User: A tryptophan sits on a helix of the molybdenum-pterin-binding protein MopA, from Pseudomonadota, close to a tyrosine and a pair of arginines. How does a 92-residue minibinder meet that surface?

The target: MTDAPNATTDELPWLRLRVMLGDGAYMGPGRADLLQGIAETGSIAAAGRRMSMSYRRAWLLVEALHQDFGSPMVTTAIGGRRGGGAQLTPLGEAVLQGYRQIVARCQTAAETEMQALAALRQNAV

The starting binder: SEEEAEEFEKLLTEEDKKEIGKVLSLHSIYVLKIKKLKKEGKFKEAEEAEKEFGKELLKFEPEYVFKAFRLFLDPKNVKFMKKVYEEALKNQ

A model of the two together, with the target as the first chain:
């Protein structure tokens, strides 16, 4: 499964999708980036900083993820070897993987249309 | 207010964040557990889980529990944590 592309100055057209799951629950690119950052850094604070997101905002997103999916998505452990001691639960990993798979399939399926849309821009700089 | 919470966050050290994170993690675990028990009609078990949560909160320096309240401005969460913590203090 391919990950969603990271934004760069030379990025080709890409999708930012929100998948609505009912009762206000959703998964989206900000939540996916936060989970990825936690997995890579072991720290909610560090993951938030990578996104220019305050520590408070990062925790509010983690809590929203717990509530939307009905079980912990992130755990903390005392004395973690990866800094702040945070990691994804099996549910958190599955949700992140599932979301990225949806985005990857949509990007593949709509590649021609996305390129056509990008081509309609003129004199972009 | 959101502005007050953002200003307060700027005063937090990395050690503060580490301890506050443990409090918030504990809160998340117990809120989900209690919600599930109530949905299943297990109200006595939900009450017991609330008391257990309070006892776990007493293991933290009060400073970090109060910092978590202040940082975490969702009224439902603050009201709940405050109730649980105050009951635990009374039964100490």
């Amino acid at each position: 499964m391919t990950d969603a592309p990271n934004a760069t100055t030379d990025e080709l057209p890409w999708l930012r999708l929100r998948v609505m799951l009912g009762d206000g629950a959703y998964m989206g690119p900000g939540r996916a980036d936060l989970l990825q950052g936690i997995a890579e850094t072991g720290s909610i604070a560090a993951a938030g900083r990578r996104m220019s997101m305050s520590y408070r905002r990062a925790w509010l997103l983690v809590e929203a993820l717990h509530q939307d999916f009905g079980s912990p998505m992130v755990t903390t452990a005392i004395g973690g070897r990866r800094g702040g001691g945070a990691q994804l639960t099996p549910l958190g990993e599955a949700v992140l993987q599932g979301y990225r798979q949806i985005v990857a399939r949509c990007q593949t399926a709509a590649e021609t249309e996305m390129q056509a849309l990008a081509a309609l821009r003129q004199n972009a700089v | 207010s959101e502005e007050e919470a953002e200003e307060f966050e700027k005063l937090l050290t990395e050690e503060d964040k580490k301890e506050i994170g443990k409090v918030l993690s504990l809160h998340s675990i117990y809120v989900l557990k209690i919600k599930k028990l109530k949905k299943e009609g297990k109200f006595k078990e939900a009450e017991e889980a609330e008391k257990e949560f309070g006892k776990e909160l007493l293991k933290f320096e009060p400073e970090y529990v109060f910092k978590a309240f202040r940082l975490f401005l969702d009224p439902k969460n603050v009201k709940f944590m405050k109730k649980v913590y105050e009951e635990a203090l009374k039964n100490q």

Advisor: Every structure and every change in binding here comes from computation on predicted interfaces, with nothing measured. The tryptophan is the target's Trp59, and the binder's Leu24 rests against it. The binder's first helix faces the target's Ser54, Tyr55 and Arg56, while its second runs from Arg49 past Tyr55 to His66 and the loop from Gly70 to Pro72. This design is the baseline until a swap beats it.

User: What does methionine in place of the binder's Glu2 do?

Advisor: Computed binding holds about level. Glu2, in the first helix, forms a salt bridge with the target's Arg56, which the neutral methionine only grazes. That bridge appears dispensable, and the baseline stays.

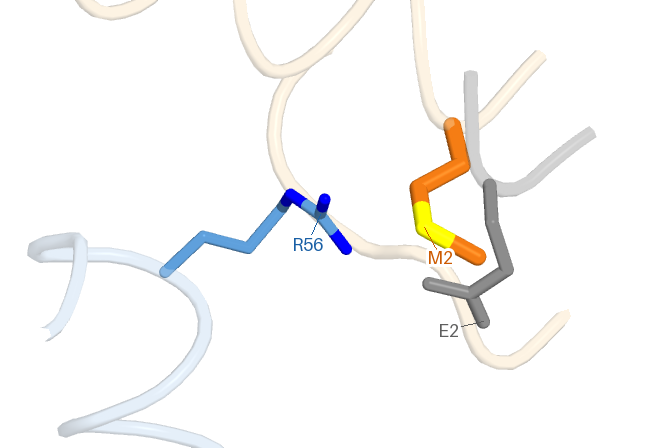
Methionine in place of Glu2 near the target's Arg56, with the old side chain gray, the new one orange and the target blue. In every panel, a dashed line is a polar contact in that particular model; a bond that most other predictions lack is treated as absent in the text.

User: And phenylalanine in place of Leu32, on the second helix?

Advisor: The modelled interface improves. Leucine lies against the target's His66, Gly70, Ser71 and Pro72, and phenylalanine keeps these while also reaching Gln67. A flat ring probably covers this junction of helix and loop more fully. Elsewhere, the binder's Ser25 gains a hydrogen bond to the backbone of Thr76, and its Ser28 stops packing against His66. Phe32 joins the baseline.

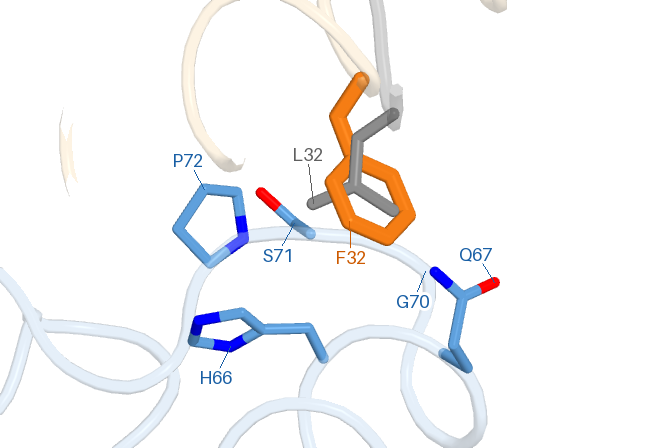
Phenylalanine in place of Leu32, with the target's His66, Gln67, Gly70, Ser71 and Pro72.

User: What about tyrosine in place of that Phe32?

Advisor: It underperforms in silico. The ring still meets the target's His66 and loop but loses Gln67, and the binder's Glu6 loses a salt bridge to Arg57. The added hydroxyl gains no hydrogen bond to the target and may nudge the ring aside. Phenylalanine stays.

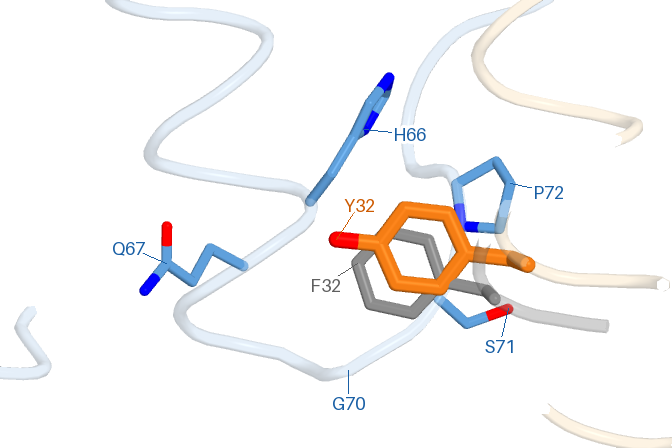
Tyrosine in place of Phe32, beside the target's His66, Gln67 and Gly70 to Pro72.

User: How does glutamate in place of Asn77, in the fifth helix, fare?

Advisor: Computed binding goes down sharply, so the swap is dropped. Neither side chain has a lasting contact with the target. The binder's Glu6 bridge to Arg57 and Glu9 hydrogen bond to Ser54 both vanish, but the contacts don't show why the cost is so large.

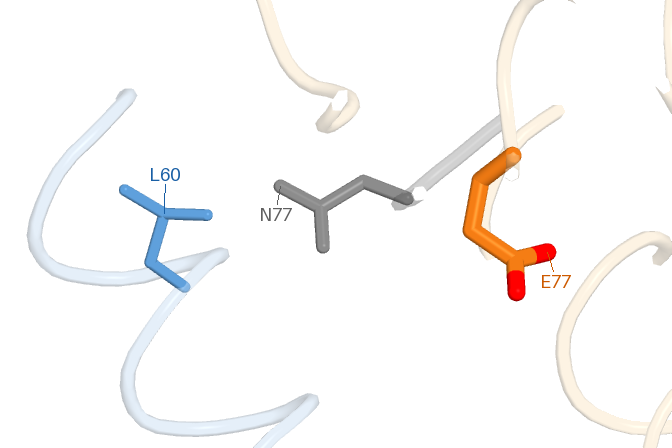
Glutamate in place of Asn77, shown with the target's Leu60.

User: Suppose aspartate goes in place of Phe60, in a binder loop?

Advisor: The modelled interface deteriorates. Phenylalanine leans on the target's Arg81, whereas aspartate forms a salt bridge with Arg82. The binder's Glu6 and Glu9 again lose Arg57 and Ser54 respectively, so the new charge pair may come at the price of a shifted fit. The baseline keeps Phe60.

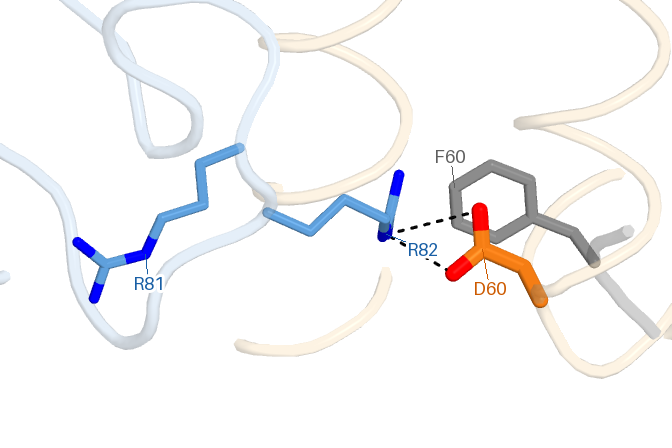
Aspartate in place of Phe60, with the target's Arg81 and Arg82.

User: What happens with proline in place of Gly21?

Advisor: It underperforms badly in silico. Gly21, in the second helix, hydrogen-bonds through its backbone to the target's Tyr55, while the proline variant has no reliably predicted placement. Proline lacks a backbone NH and tends to kink helices, which plausibly disturbs this central stretch. It is not kept.

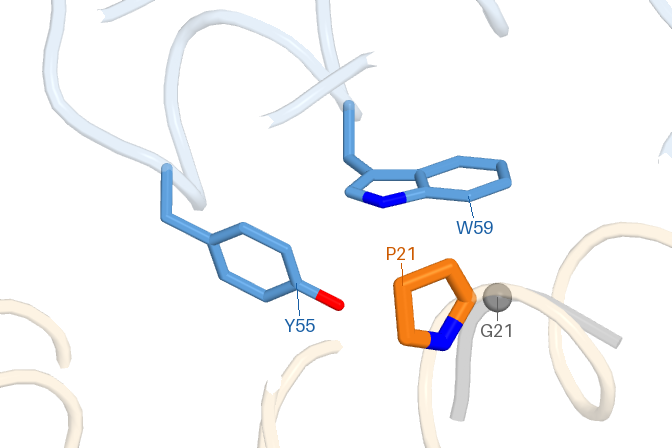
Proline in place of Gly21, near the target's Tyr55 and Trp59.

User: And glutamate in place of Leu71, on the fourth helix?

Advisor: Computed binding goes down. Leucine nestles against the target's Tyr55 and Arg56. Glutamate retains only the backbone hydrogen bond to Arg56, with no salt bridge, and the binder's Phe72 takes up the packing. Glu6 and Glu9 in the first helix also lose polar contacts. The spot seems to suit leucine's nonpolar shape, so Leu71 remains.

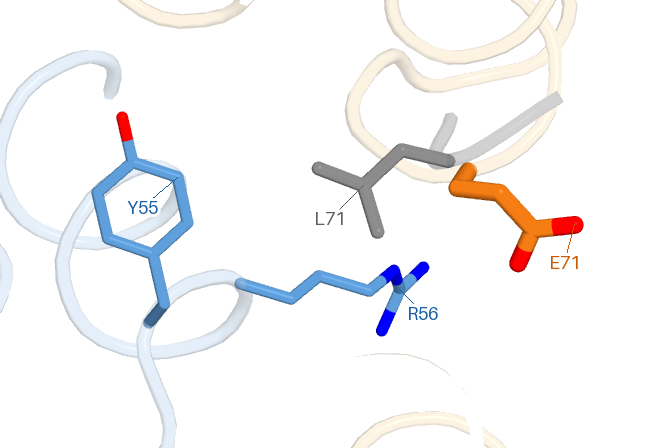
Glutamate in place of Leu71, with the target's Tyr55 and Arg56.

User: What does tryptophan in place of Phe32 bring?

Advisor: A large deterioration in the modelled interface. Tryptophan stays on the target's loop and hydrogen-bonds to the backbone of Gly70, but gives up His66 and Gln67. The binder's Glu9 also loses its bond to Ser54. The larger ring is probably too bulky to fit helix and loop together, and the baseline stands.

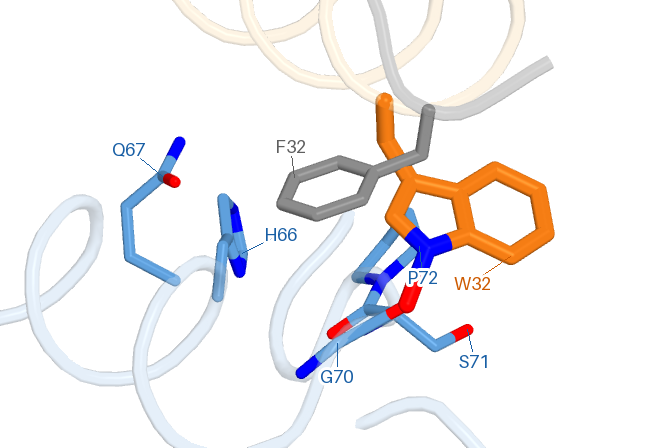
Tryptophan in place of Phe32, alongside the target's His66, Gln67 and Gly70 to Pro72.

User: And valine in place of Phe60?

Advisor: Computed binding is essentially unchanged, as is the baseline. Valine gives up the contact with the target's Arg81 and settles on nothing else. This suggests that aspartate's penalty stems from its charge or polarity more than from the missing ring.

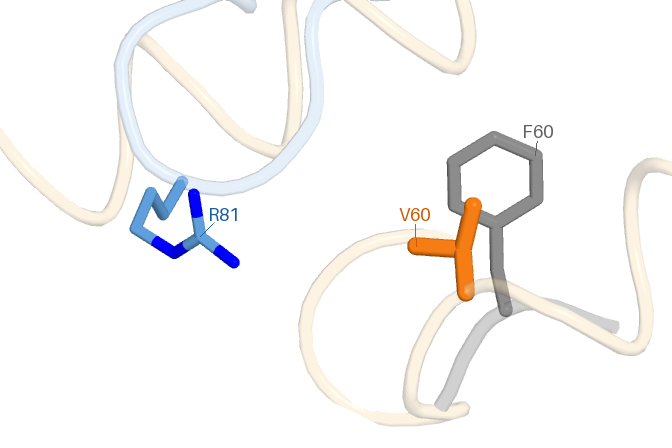
Valine in place of Phe60, shown with the target's Arg81.

User: How about asparagine in place of Pro75, in the loop after the fourth helix?

Advisor: This variant outperforms the baseline in silico and replaces it. Proline has no persistent target contact, and asparagine merely brushes Leu60. Elsewhere, the binder's Phe72 settles against the target's Arg56 and Trp59, and its Ser25 against Thr75. Removing a rigid proline may let the binder reseat. Glu6 loses Arg57, and Glu9 loses its Ser54 bond and Arg56 packing, so those contacts look expendable in this pose.

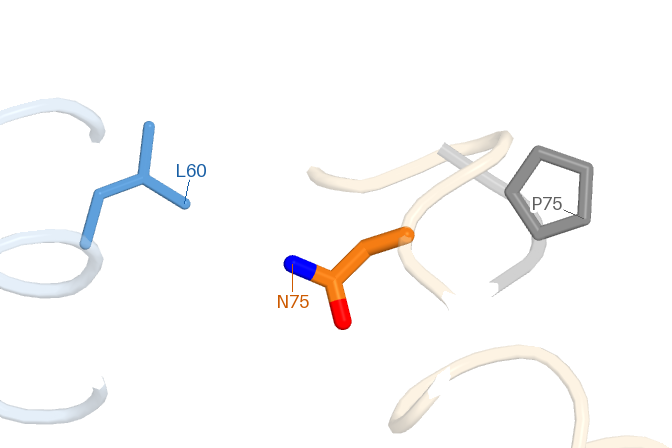
Asparagine in place of Pro75 near the target's Leu60, with the old binder laid onto the new pose.

User: What follows from glutamate in place of Lys35, on the second helix?

Advisor: The modelled interface deteriorates, and Lys35 stays. Neither residue holds a steady contact with the target, so the contacts leave the effect of this charge reversal unexplained.

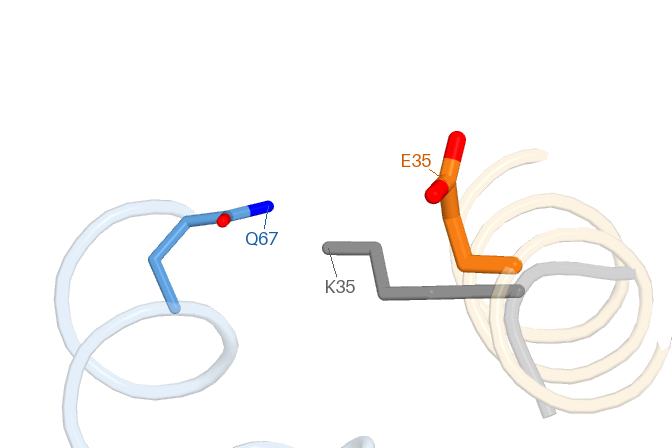
Glutamate in place of Lys35, shown with the target's Gln67.

User: And glutamine in place of Phe32?

Advisor: Computed binding falls steeply. Glutamine touches the target's His66, Ser71 and Pro72 but misses Gln67 and Gly70. The binder's Ser25 also comes off Thr75, and its Glu6 loses a salt bridge it now makes with Arg56. A flexible polar chain is probably a poor substitute for a flat nonpolar face, and Phe32 is retained.

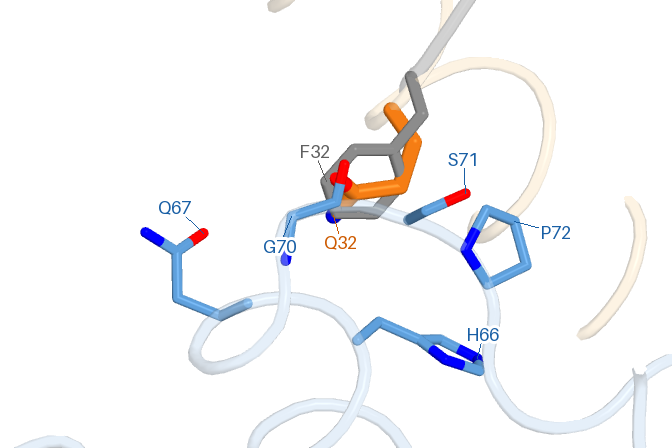
Glutamine in place of Phe32, with the target's His66, Gln67 and Gly70 to Pro72.

User: What does lysine in place of Glu2 give?

Advisor: It underperforms in silico and is set aside. The salt bridge to the target's Arg56 gives way to a positive charge near Arg57. The binder's Glu6 loses Arg56 too, although its Asp74 picks that arginine up. Since methionine is tolerated here, repulsion is the likelier cause than the missing Glu2 bridge.

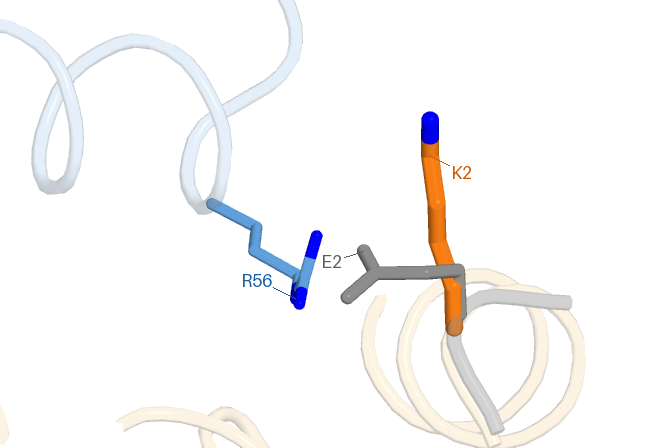
Lysine in place of Glu2, near the target's Arg56.

User: How does phenylalanine do in place of Leu71?

Advisor: Computed binding goes down. Like glutamate, it keeps the backbone bond to the target's Arg56 but loses leucine's packing against Tyr55 and Arg56. The binder's Phe72 gains Tyr55 and loses Leu60, and the Glu6 bridge to Arg56 disappears. Shape seems to matter as well as hydrophobicity, so leucine stays.

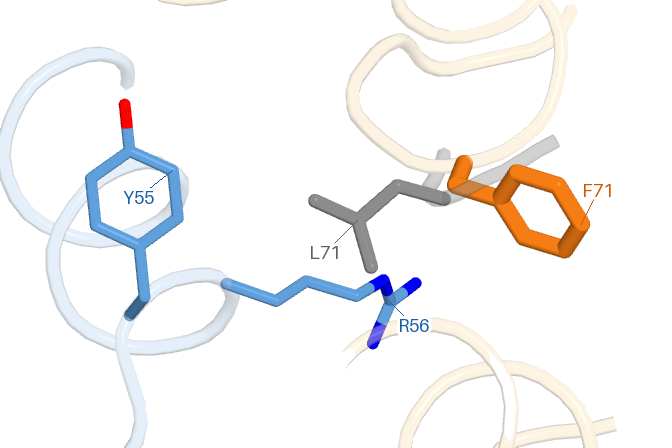
Phenylalanine in place of Leu71, beside the target's Tyr55 and Arg56.

User: And aspartate in place of Gly21?

Advisor: The modelled interface improves. Where glycine offers only a backbone bond to the target's Tyr55, aspartate lies against both Tyr55 and Trp59 and hydrogen-bonds to each. A short carboxylate can accept bonds from a tyrosine hydroxyl and a tryptophan NH, which probably outweighs the loss of the binder's Glu6 bridge to Arg56. Asp21 enters the baseline.

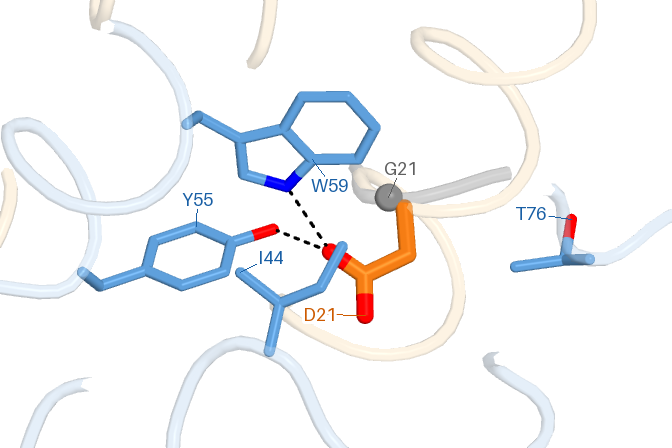
Aspartate in place of Gly21, among the target's Ile44, Tyr55, Trp59 and Thr76.

User: What about isoleucine in place of that Asp21?

Advisor: It underperforms by a wide margin in silico. Aspartate's bonds to the target's Tyr55 and Trp59 are impossible for a hydrocarbon side chain, and no trustworthy pose emerges. Glycine manages without a side chain, so branched bulk in a tight space is probably part of the problem. Asp21 stays.

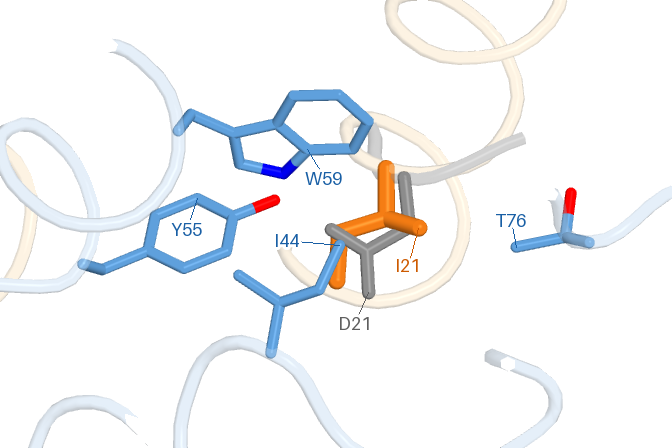
Isoleucine in place of Asp21, laid onto the earlier design's pose, with the target's Ile44, Tyr55, Trp59 and Thr76.

User: Which design comes out best across the rounds?

Advisor: The one carrying Phe32, Asn75 and Asp21. It far outperforms the start in silico, and its interface is predicted with confidence. In this final model, Asn75 also hydrogen-bonds to the target's Glu63.

Its sequence: SEEEAEEFEKLLTEEDKKEIDKVLSLHSIYVFKIKKLKKEGKFKEAEEAEKEFGKELLKFEPEYVFKAFRLFLDNKNVKFMKKVYEEALKNQ

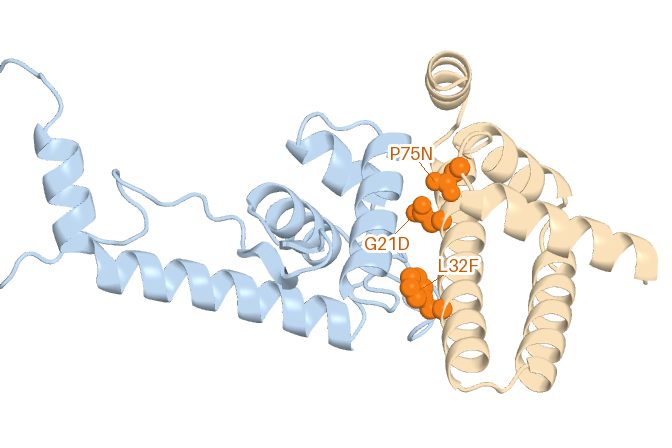
The whole final complex, with the target pale blue, the binder pale orange and the side chains that differ from the start as orange spheres.

User: So what does this target want from a binder?

Advisor: The predictions favor a binder built around the target's Tyr55 and Trp59, with a short hydrogen-bond acceptor, aspartate, at binder position 21, and nonpolar packing from Leu24, Leu71 and Phe72. At position 32, they favor phenylalanine spanning the target's His66, Gln67 and Gly70 to Pro72. At 75, asparagine is preferred to proline, perhaps for the freedom it gives the loop. In the final model, the binder's Ser25 holds the target's Thr75 and Thr76, while Glu6 and Glu14 pair with Arg57 and Arg49, though no swap tests these directly.

The predictions disfavor proline or isoleucine at 21, glutamate or phenylalanine at 71, and tyrosine, tryptophan or glutamine at 32. They also argue against a positive charge at 2, near the target's arginines, and against acidic residues at 35, 60 and 77, for reasons the contacts do not settle.